# Shaping a minibinder for a LytTR-type target

Our target was an HTH LytTR-type domain-containing protein from Siphonobacter.

Target sequence: MYSNPALGAASQKWAVPDGTIPVFDRRIQYVPVDEIIMIEGDGNYTNFSCTNGRRIMVSKTLRDYEKLLGENSPFFRIHKSYLINRRFVQRYDVRGEDCVWLKTGHILSIARRRKHEFDQFMRQHARRN

Starting binder: GPKVTEKEIKELVKDAAKKVKAEDIEENLKNLRVILKRQGFSEKQIQRILAFYRRVAEEAKAQ

Structure prediction before any mutation:
Amino acid sequence: MYSNPALGAASQKWAVPDGTIPVFDRRIQYVPVDEIIMIEGDGNYTNFSCTNGRRIMVSKTLRDYEKLLGENSPFFRIHKSYLINRRFVQRYDVRGEDCVWLKTGHILSIARRRKHEFDQFMRQHARRN
Amino acid sequence: GPKVTEKEIKELVKDAAKKVKAEDIEENLKNLRVILKRQGFSEKQIQRILAFYRRVAEEAKAQ
Repeated sequence: MYSNPALGAASQKWAVPDGTIPVFDRRIQYVPVDEIIMIEGDGNYTNFSCTNGRRIMVSKTLRDYEKLLGENSPFFRIHKSYLINRRFVQRYDVRGEDCVWLKTGHILSIARRRKHEFDQFMRQHARRN
Repeated sequence: GPKVTEKEIKELVKDAAKKVKAEDIEENLKNLRVILKRQGFSEKQIQRILAFYRRVAEEAKAQ
């Protein structure tokens, strides 16, 4: 019995390694979550920005990946165009600047309607998990 | 208007500019411009902050 429908067809054939997500370009790749800094959507394509300068573009939408990752992932959709990995957040502000500063030097805006939920997400994940 | 001064935001961006990879400088400048406009900085302030960011980032990559 599959416990997470967000894993889809990839989980039917092979076990998905823990701490990875399936990224399908021309072949399936399993990318460790800790290597994914942020995920950006530009219409019908999604771009993964990974450590060591690695970039991956796929034809699935950002919404598809948001569903695949689920509610307990380290990713949060701060903007219609960005999912960011909380593990790479250096600091953030939700009281005027409404921005996220990543450990990698990236500077991103938070959509105004997302900032309360983002603050909650960051506070909940600041616990020892 | 913005809750932080132009001087304060320049200090905040300095560390980020030193860390960012060269291929990401231009995209960070575009994002930073959006953030500064949303925070209420004037166009002149924005131009100065972006120029400062670019200068710091380019100097860091030349080292």

All structures and binding effects here were model predictions, and experiments might tell a different story.

## 1. Val20Ile

We began in a binder loop, where Val20 just grazed the target's Thr104 and Gly105. Predicted affinity for the Val20Ile mutant went up sharply. Isoleucine settled against the target's Gly105 and His106, so its extra carbon probably filled a small gap. This mutant became the current lead.

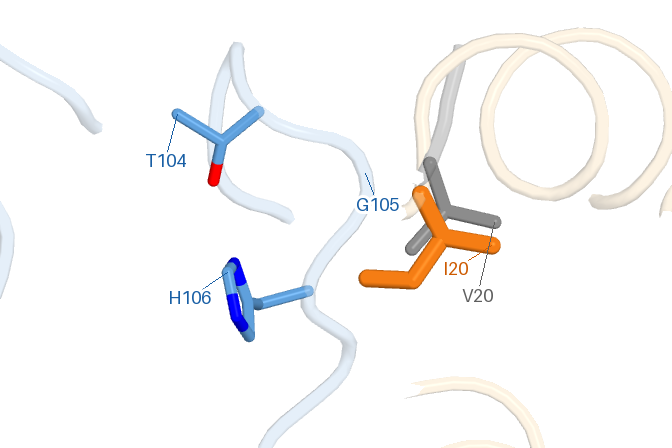
Val20Ile beside target Thr104, Gly105 and His106, with the old side chain in gray, the new one in orange and target residues in blue. Each close-up shows one of several predicted models, with close polar atoms joined by dashes; the text counts only contacts that most of the models share.

## 2. Asn28Asp

In the binder's second helix, Asn28 hydrogen-bonded to the target backbone at Gly105 and Ile107 and rested against His106 and Ile107. Modelled affinity after Asn28Asp stood far below that of the current lead, and the mutant could not be placed reliably. Aspartate gave up a hydrogen-bond donor and added negative charge, perhaps too much beside the binder's Glu27, already close to the target's Glu40.

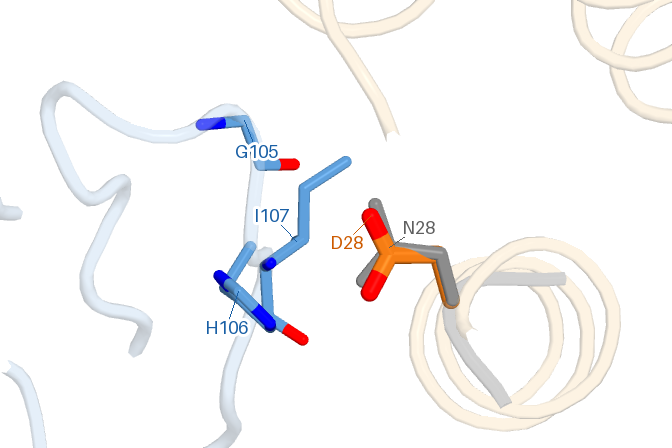
Asn28Asp overlaid on the earlier pose, with target Gly105, His106 and Ile107.

## 3. Ala22Pro

Early in that same helix, Ala22 had no consistent contact with the target. The predicted effect of Ala22Pro on binding was about neutral. Proline found no partner either, though the binder's Asp24 now leaned on the target's His106. Helices often tolerate proline in their first turn, which may be why so little changed. Alanine stayed.

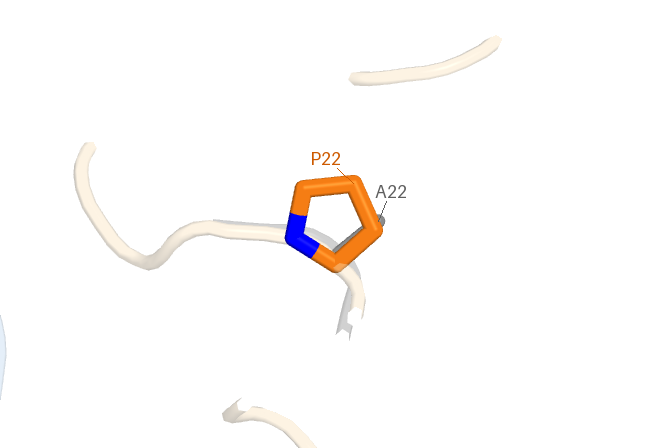
Ala22Pro, with no target residue near enough to draw.

## 4. Val4Leu

Val4, in the binder's opening loop, only brushed the target's Glu97. When we introduced Val4Leu, what we saw was essentially steady predicted binding. Leucine's touch was just as light, and the binder's Asp24 again gained packing on the target's His106. The larger side chain apparently had little to bury itself against, and was not kept.

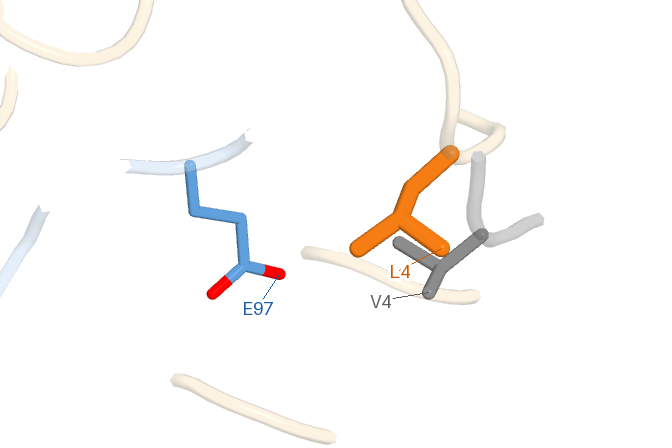
Val4Leu near target Glu97.

## 5. Asn28Asp and Gln47Glu

This mutant paired Asn28Asp, at the residue bonded to the target's Gly105 and Ile107 backbone, with Gln47Glu, at a third-helix position with no regular target contact. Predicted affinity went down steeply, and no dependable pose emerged. Asn28Asp alone had done likewise on this lead, so it probably sufficed to explain the loss.

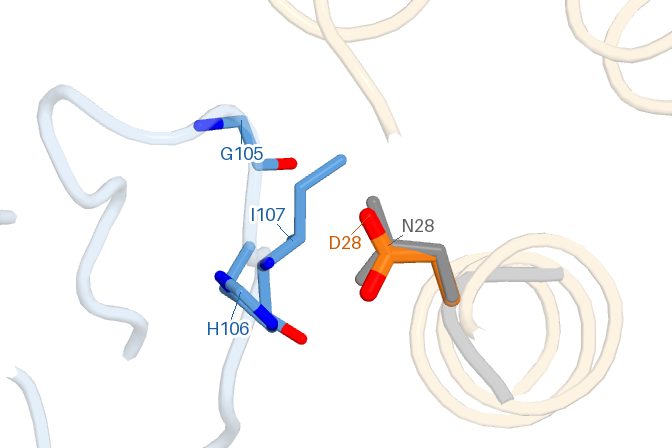
Asn28Asp from the double mutant, overlaid on the earlier pose near target Gly105, His106 and Ile107.

## 6. Leu12Tyr and Arg38Tyr

Leu12, in the binder's first helix, lay against the target's Arg91 and Trp101, while Arg38, in the second, hydrogen-bonded to the target's Asp98 backbone. Computed affinity after Leu12Tyr and Arg38Tyr stood far below that of the current lead. Tyr12 kept the same partners, but Tyr38 merely skimmed the target's Gly96, Asp98 and Arg112. The lost bond was a plausible cause, although we could not separate the swaps.

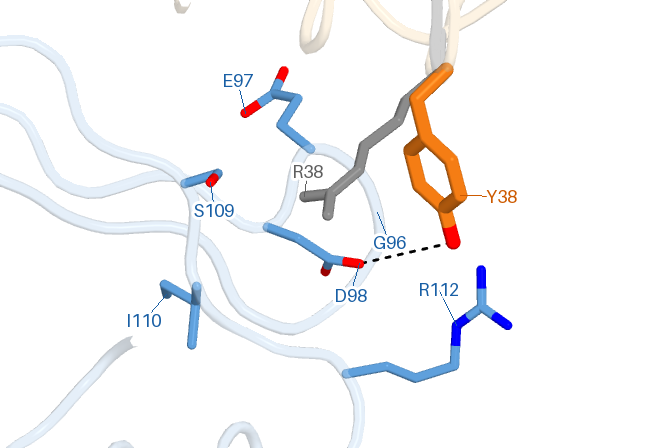
Arg38Tyr among target residues including Gly96, Glu97, Asp98 and Arg112.

## 7. Val13Tyr

The binder's Val13 also faced the target's Trp101 from the first helix. The predicted effect of Val13Tyr on binding was detrimental. Tyrosine reached both Trp101 and Ile107 on the target, but the binder's Ala16 lost touch with Trp101. The bulky ring may have gained its contact by propping a neighbor away.

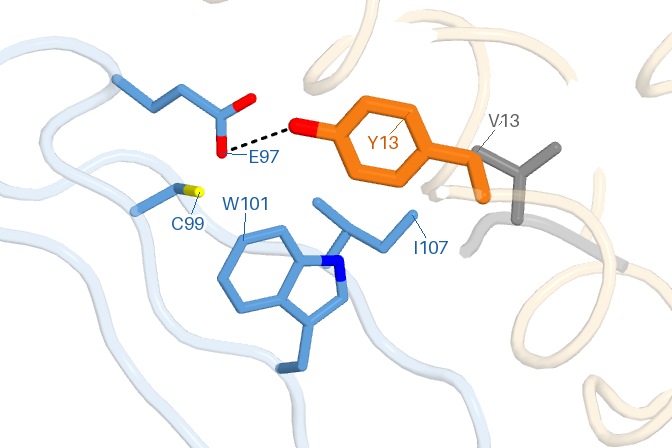
Val13Tyr with target Glu97, Cys99, Trp101 and Ile107.

## 8. Ile20Lys and Arg38Ala

The binder's Ile20 sat on the target's Gly105 and His106, and its Arg38 held the target's Asp98 backbone. With Ile20Lys and Arg38Ala introduced, what we saw was much looser predicted binding. There was no trustworthy pose to inspect. Putting a charge into a snug packing site could have been responsible, as could removing arginine's hydrogen bond.

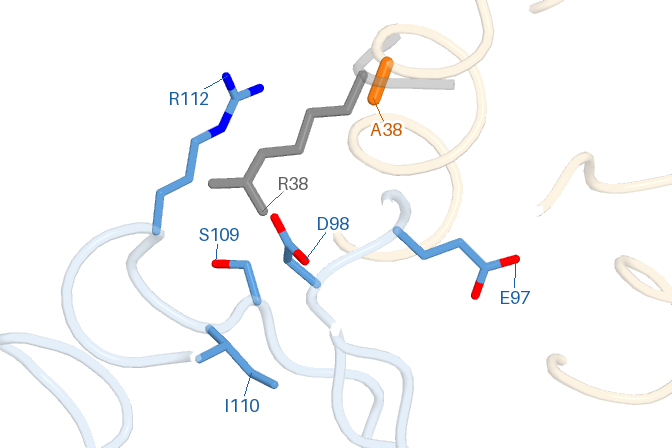
Arg38Ala overlaid on the earlier pose, with target Glu97, Asp98, Ser109, Ile110 and Arg112.

## 9. Lys19Asn

At the end of the binder's first helix, Lys19 lay along the target's Thr104. Predicted affinity for the Lys19Asn mutant fell a long way. Yet asparagine kept that contact and added a hydrogen bond to the target's Lys103 backbone, so the contacts did not explain the fall. Lysine's length or charge may have mattered.

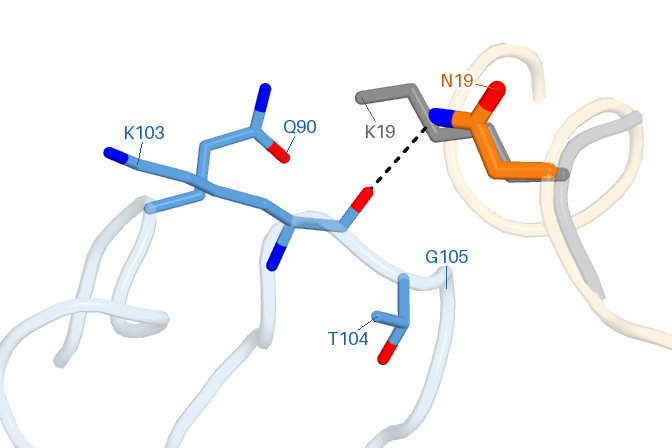
Lys19Asn with target Gln90, Lys103, Thr104 and Gly105.

## 10. Ile20Met

We returned to the binder's Ile20, nestled against the target's Gly105 and His106. Expected affinity after Ile20Met stood far below that of the current lead. Methionine touched the same residues, but the binder's Ala16 lost its packing on target Ile107, and its Asp24 lost a hydrogen bond to target His106. Isoleucine's compact, branched shape probably seated the neighboring helices better.

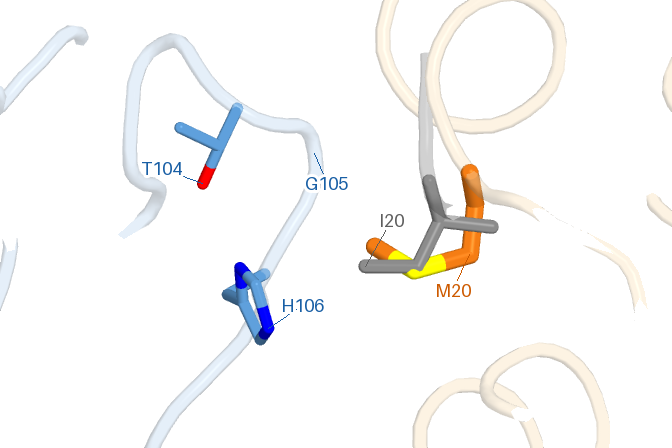
Ile20Met with target Thr104, Gly105 and His106.

## 11. Lys19Gln and Tyr53Arg

The binder's Lys19 rested on the target's Thr104, and Tyr53, in its third helix, lightly touched the target's Ile107. The modelled effect of Lys19Gln with Tyr53Arg was severely detrimental to binding, and the binder's placement became uncertain. This echoed the earlier cost of replacing Lys19, though the new arginine could also have contributed.

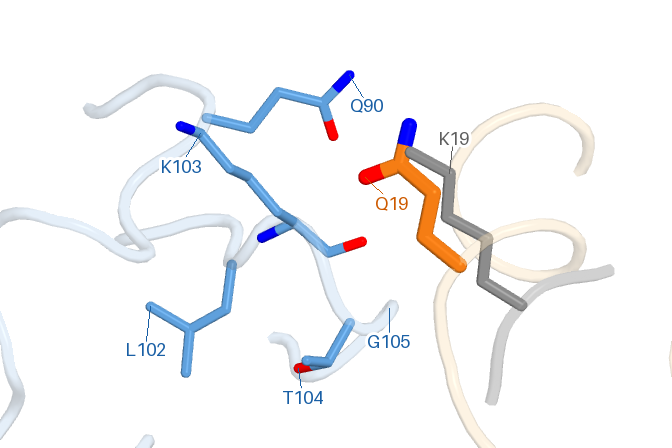
Lys19Gln overlaid on the earlier pose, with target Gln90 and Leu102 through Gly105.

## 12. Asp24Glu and Arg38Glu

Along the binder's second helix, Asp24 made a salt bridge with target Arg55 and a hydrogen bond to target His106, while Arg38 bonded to the target's Asp98 backbone. When we introduced Asp24Glu and Arg38Glu, we saw far looser predicted binding, with no reliable pose. Glu38 might have been repelled by the target's acidic Glu97 and Asp98, but neither swap was tested alone.

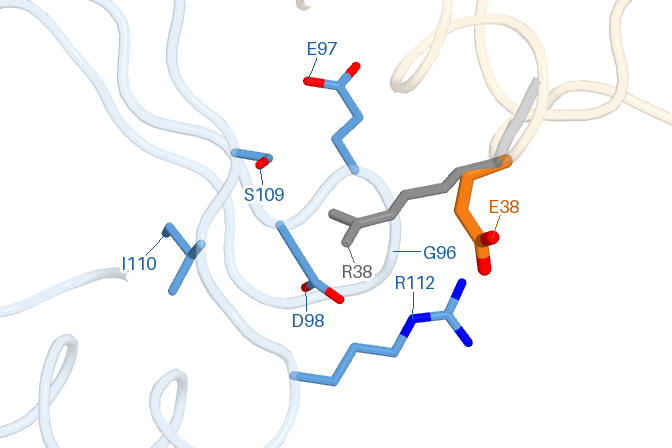
Arg38Glu overlaid on the earlier pose, near target residues including Glu97, Asp98, Ile110 and Arg112.

## 13. Ala16Pro

The binder's small Ala16 fitted against the target's Trp101, Gly105 and Ile107. Predicted affinity for the Ala16Pro mutant dropped sharply, leaving no convincing arrangement of the complex. Proline lacks the backbone hydrogen that helical bonding needs, so it probably distorted the first helix just where it met the target.

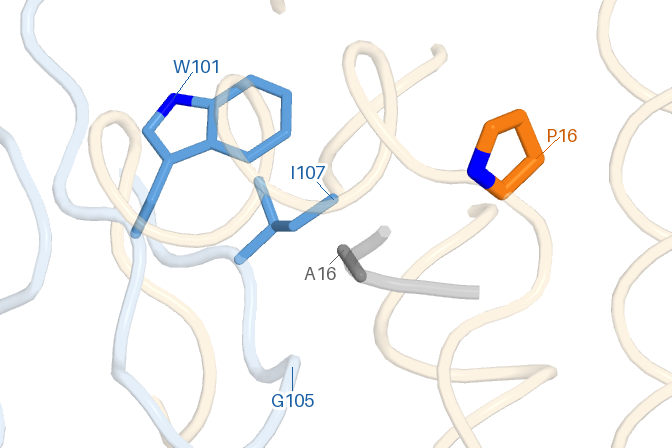
Ala16Pro overlaid on the earlier pose, with target Trp101, Gly105 and Ile107.

## 14. Asp24Tyr

Next came the binder's Asp24 by itself, partner to the target's Arg55 and His106. Computed affinity after Asp24Tyr stood roughly level with that of the current lead. Tyrosine gave up the salt bridge, but hydrogen-bonded to target Ser49 and lay against His106. The binder's Lys19 and Arg38 also gained bonds to the target backbone at Lys103 and Glu97, respectively. Gains and losses seemingly cancelled, and aspartate stayed.

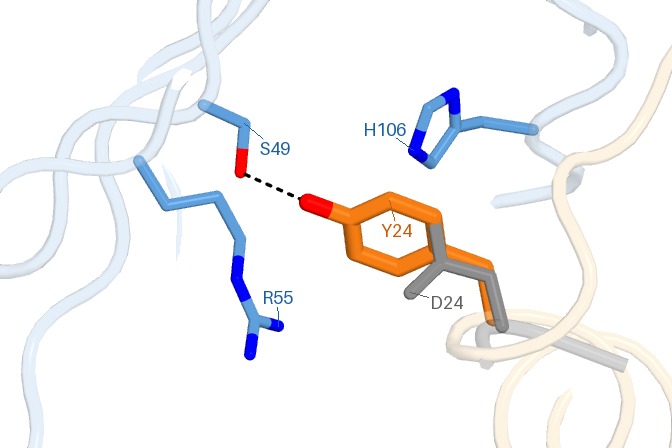
Asp24Tyr with target Ser49, Arg55 and His106.

## 15. Asn28Gln

This swap lengthened the binder's Asn28, which bridged the target backbone at Gly105 and Ile107. The predicted effect of Asn28Gln on binding was unfavorable. Glutamine kept the Ile107 bond and His106 packing but lost the Gly105 bond. The binder's Val13 gained contact with target Ile107, while its Glu27 and Asn31 lost their respective bonds to target Tyr82 and the Ile107 backbone. The extra length likely nudged the helix out of place.

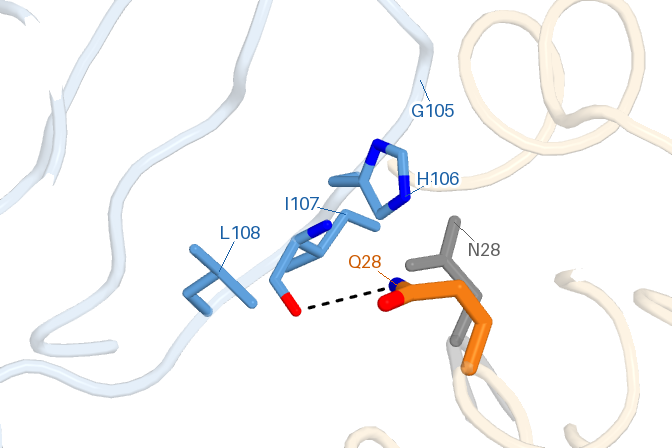
Asn28Gln with target Gly105, His106, Ile107 and Leu108.

## 16. Glu27Asp

Glu27, in the binder's second helix, hydrogen-bonded to the target's Tyr82 but sat near its similarly charged Glu40. On introducing Glu27Asp, we saw more or less steady predicted binding. The shorter side chain made no lasting target contact, so relief from repulsion may have offset the lost bond. The current lead remained.

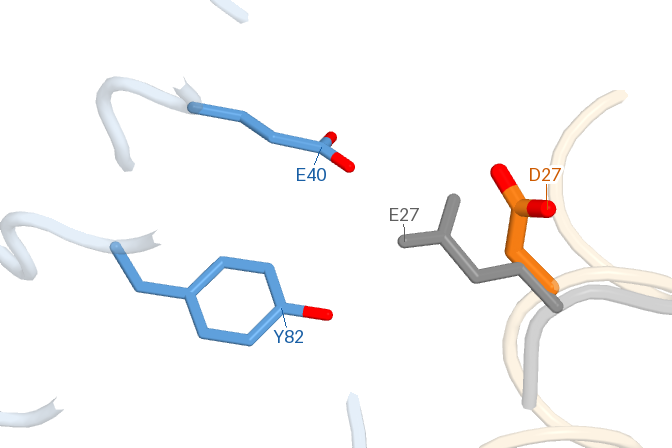
Glu27Asp with target Glu40 and Tyr82.

## 17. Glu27Arg

Glu27Arg reversed the charge at that same binder position, beside the target's Glu40 and Tyr82. Predicted affinity for this mutant went up. On the target, arginine formed a salt bridge with Glu40, lay across Met38 and Tyr82, and hydrogen-bonded to His106, though it also approached the positive Arg55. The binder's Glu23 gained a salt bridge to that Arg55, and its Asn31 traded a bond to the target's Ile107 backbone for packing on Tyr82 and Ile107. Turning repulsion into attraction probably drove the gain, and this became the current lead.

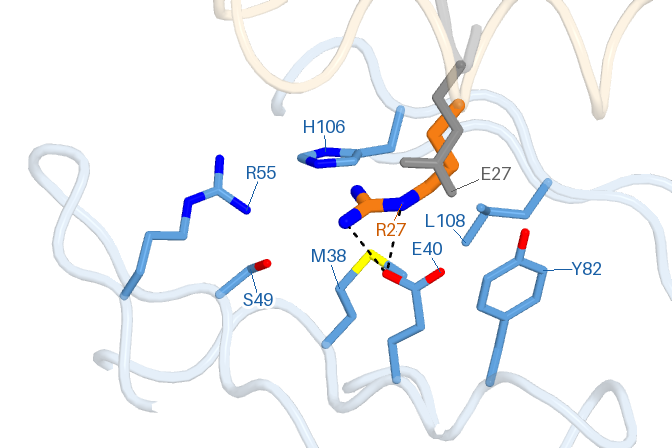
Glu27Arg among target residues including Met38, Glu40, Arg55, Tyr82 and His106.

## 18. Lys19Glu

The binder's Lys19 now lay against the target's Thr104 and Gly105. Modelled affinity after Lys19Glu stood far below that of the current lead. Glutamate kept only the Thr104 contact, and the binder's Arg27 lost its bond to target His106. As with the other replacements here, a long, positive side chain seemed to be missed.

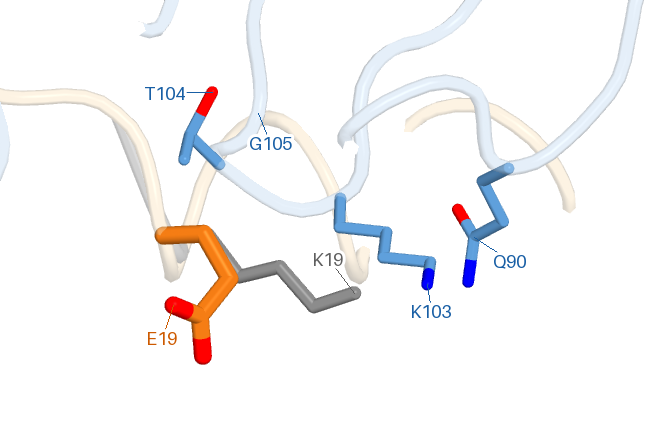
Lys19Glu with target Gln90, Lys103, Thr104 and Gly105.

## 19. Asn28Asp and Lys44Glu

The binder's Asn28 still bonded to the target's Gly105 and Ile107 backbone, whereas Lys44, in its third helix, had no persistent target contact. The predicted effect of Asn28Asp with Lys44Glu on binding was favorable, and both swaps were kept. Asp28 lost the Gly105 bond but retained the Ile107 bond and the packing on target His106 and Ile107. Elsewhere, binder Lys3 gained a bond to the target's Arg95 backbone, binder Ile9 and Tyr53 settled on target Trp101 and Ile107, respectively, and binder Val34 left target Ser109.

Why was aspartate acceptable now? Its neighbor had changed from Glu27 to Arg27, which plausibly balanced the added negative charge. Still, Lys44Glu came with it, so neither swap could take sole credit.

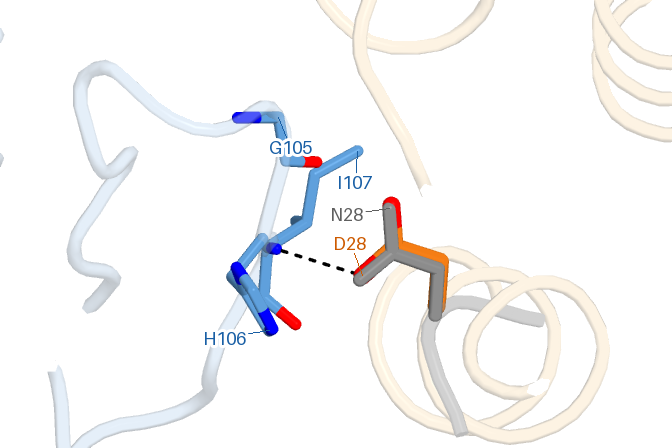
Asn28Asp with target Gly105, His106 and Ile107.

## What the predictions favored

That last mutant was the best overall, carrying Val20Ile, Glu27Arg, Asn28Asp and Lys44Glu. Its interface was confidently modelled, and its predicted binding was far better than at the start.

Final binder: GPKVTEKEIKELVKDAAKKIKAEDIERDLKNLRVILKRQGFSEEQIQRILAFYRRVAEEAKAQ

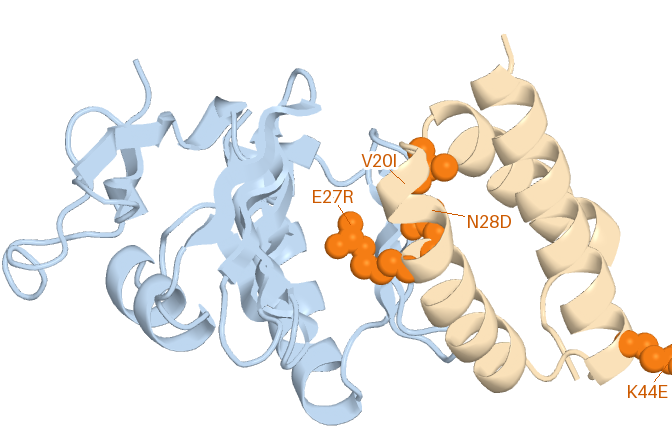
The whole final complex, with the target in pale blue, the binder in pale orange and side chains that differ from the start as orange spheres.

So what did this target want? First, the predictions favored closely fitting nonpolar side chains over the target's Trp101 and Gly105 through Ile107, supplied by the binder's Ile9, Leu12, Ala16 and Ile20. Shape counted: isoleucine at 20 far outdid valine and methionine, and valine at 13 beat tyrosine. Beside that patch, lysine was preferred at 19.

Second, they favored polar partners along the binder's second helix: arginine at 27 facing target Glu40, short hydrogen-bonding residues at 28 and 31 along the target strand, and probably arginine at 38 by the target's acidic loop, although it was never changed alone. Position 24 accepted either aspartate or tyrosine.

Finally, the predictions argued against proline at binder position 16, glutamine at 28, shorter neutral or acidic residues at 19, and aspartate at 28 while position 27 was still acidic.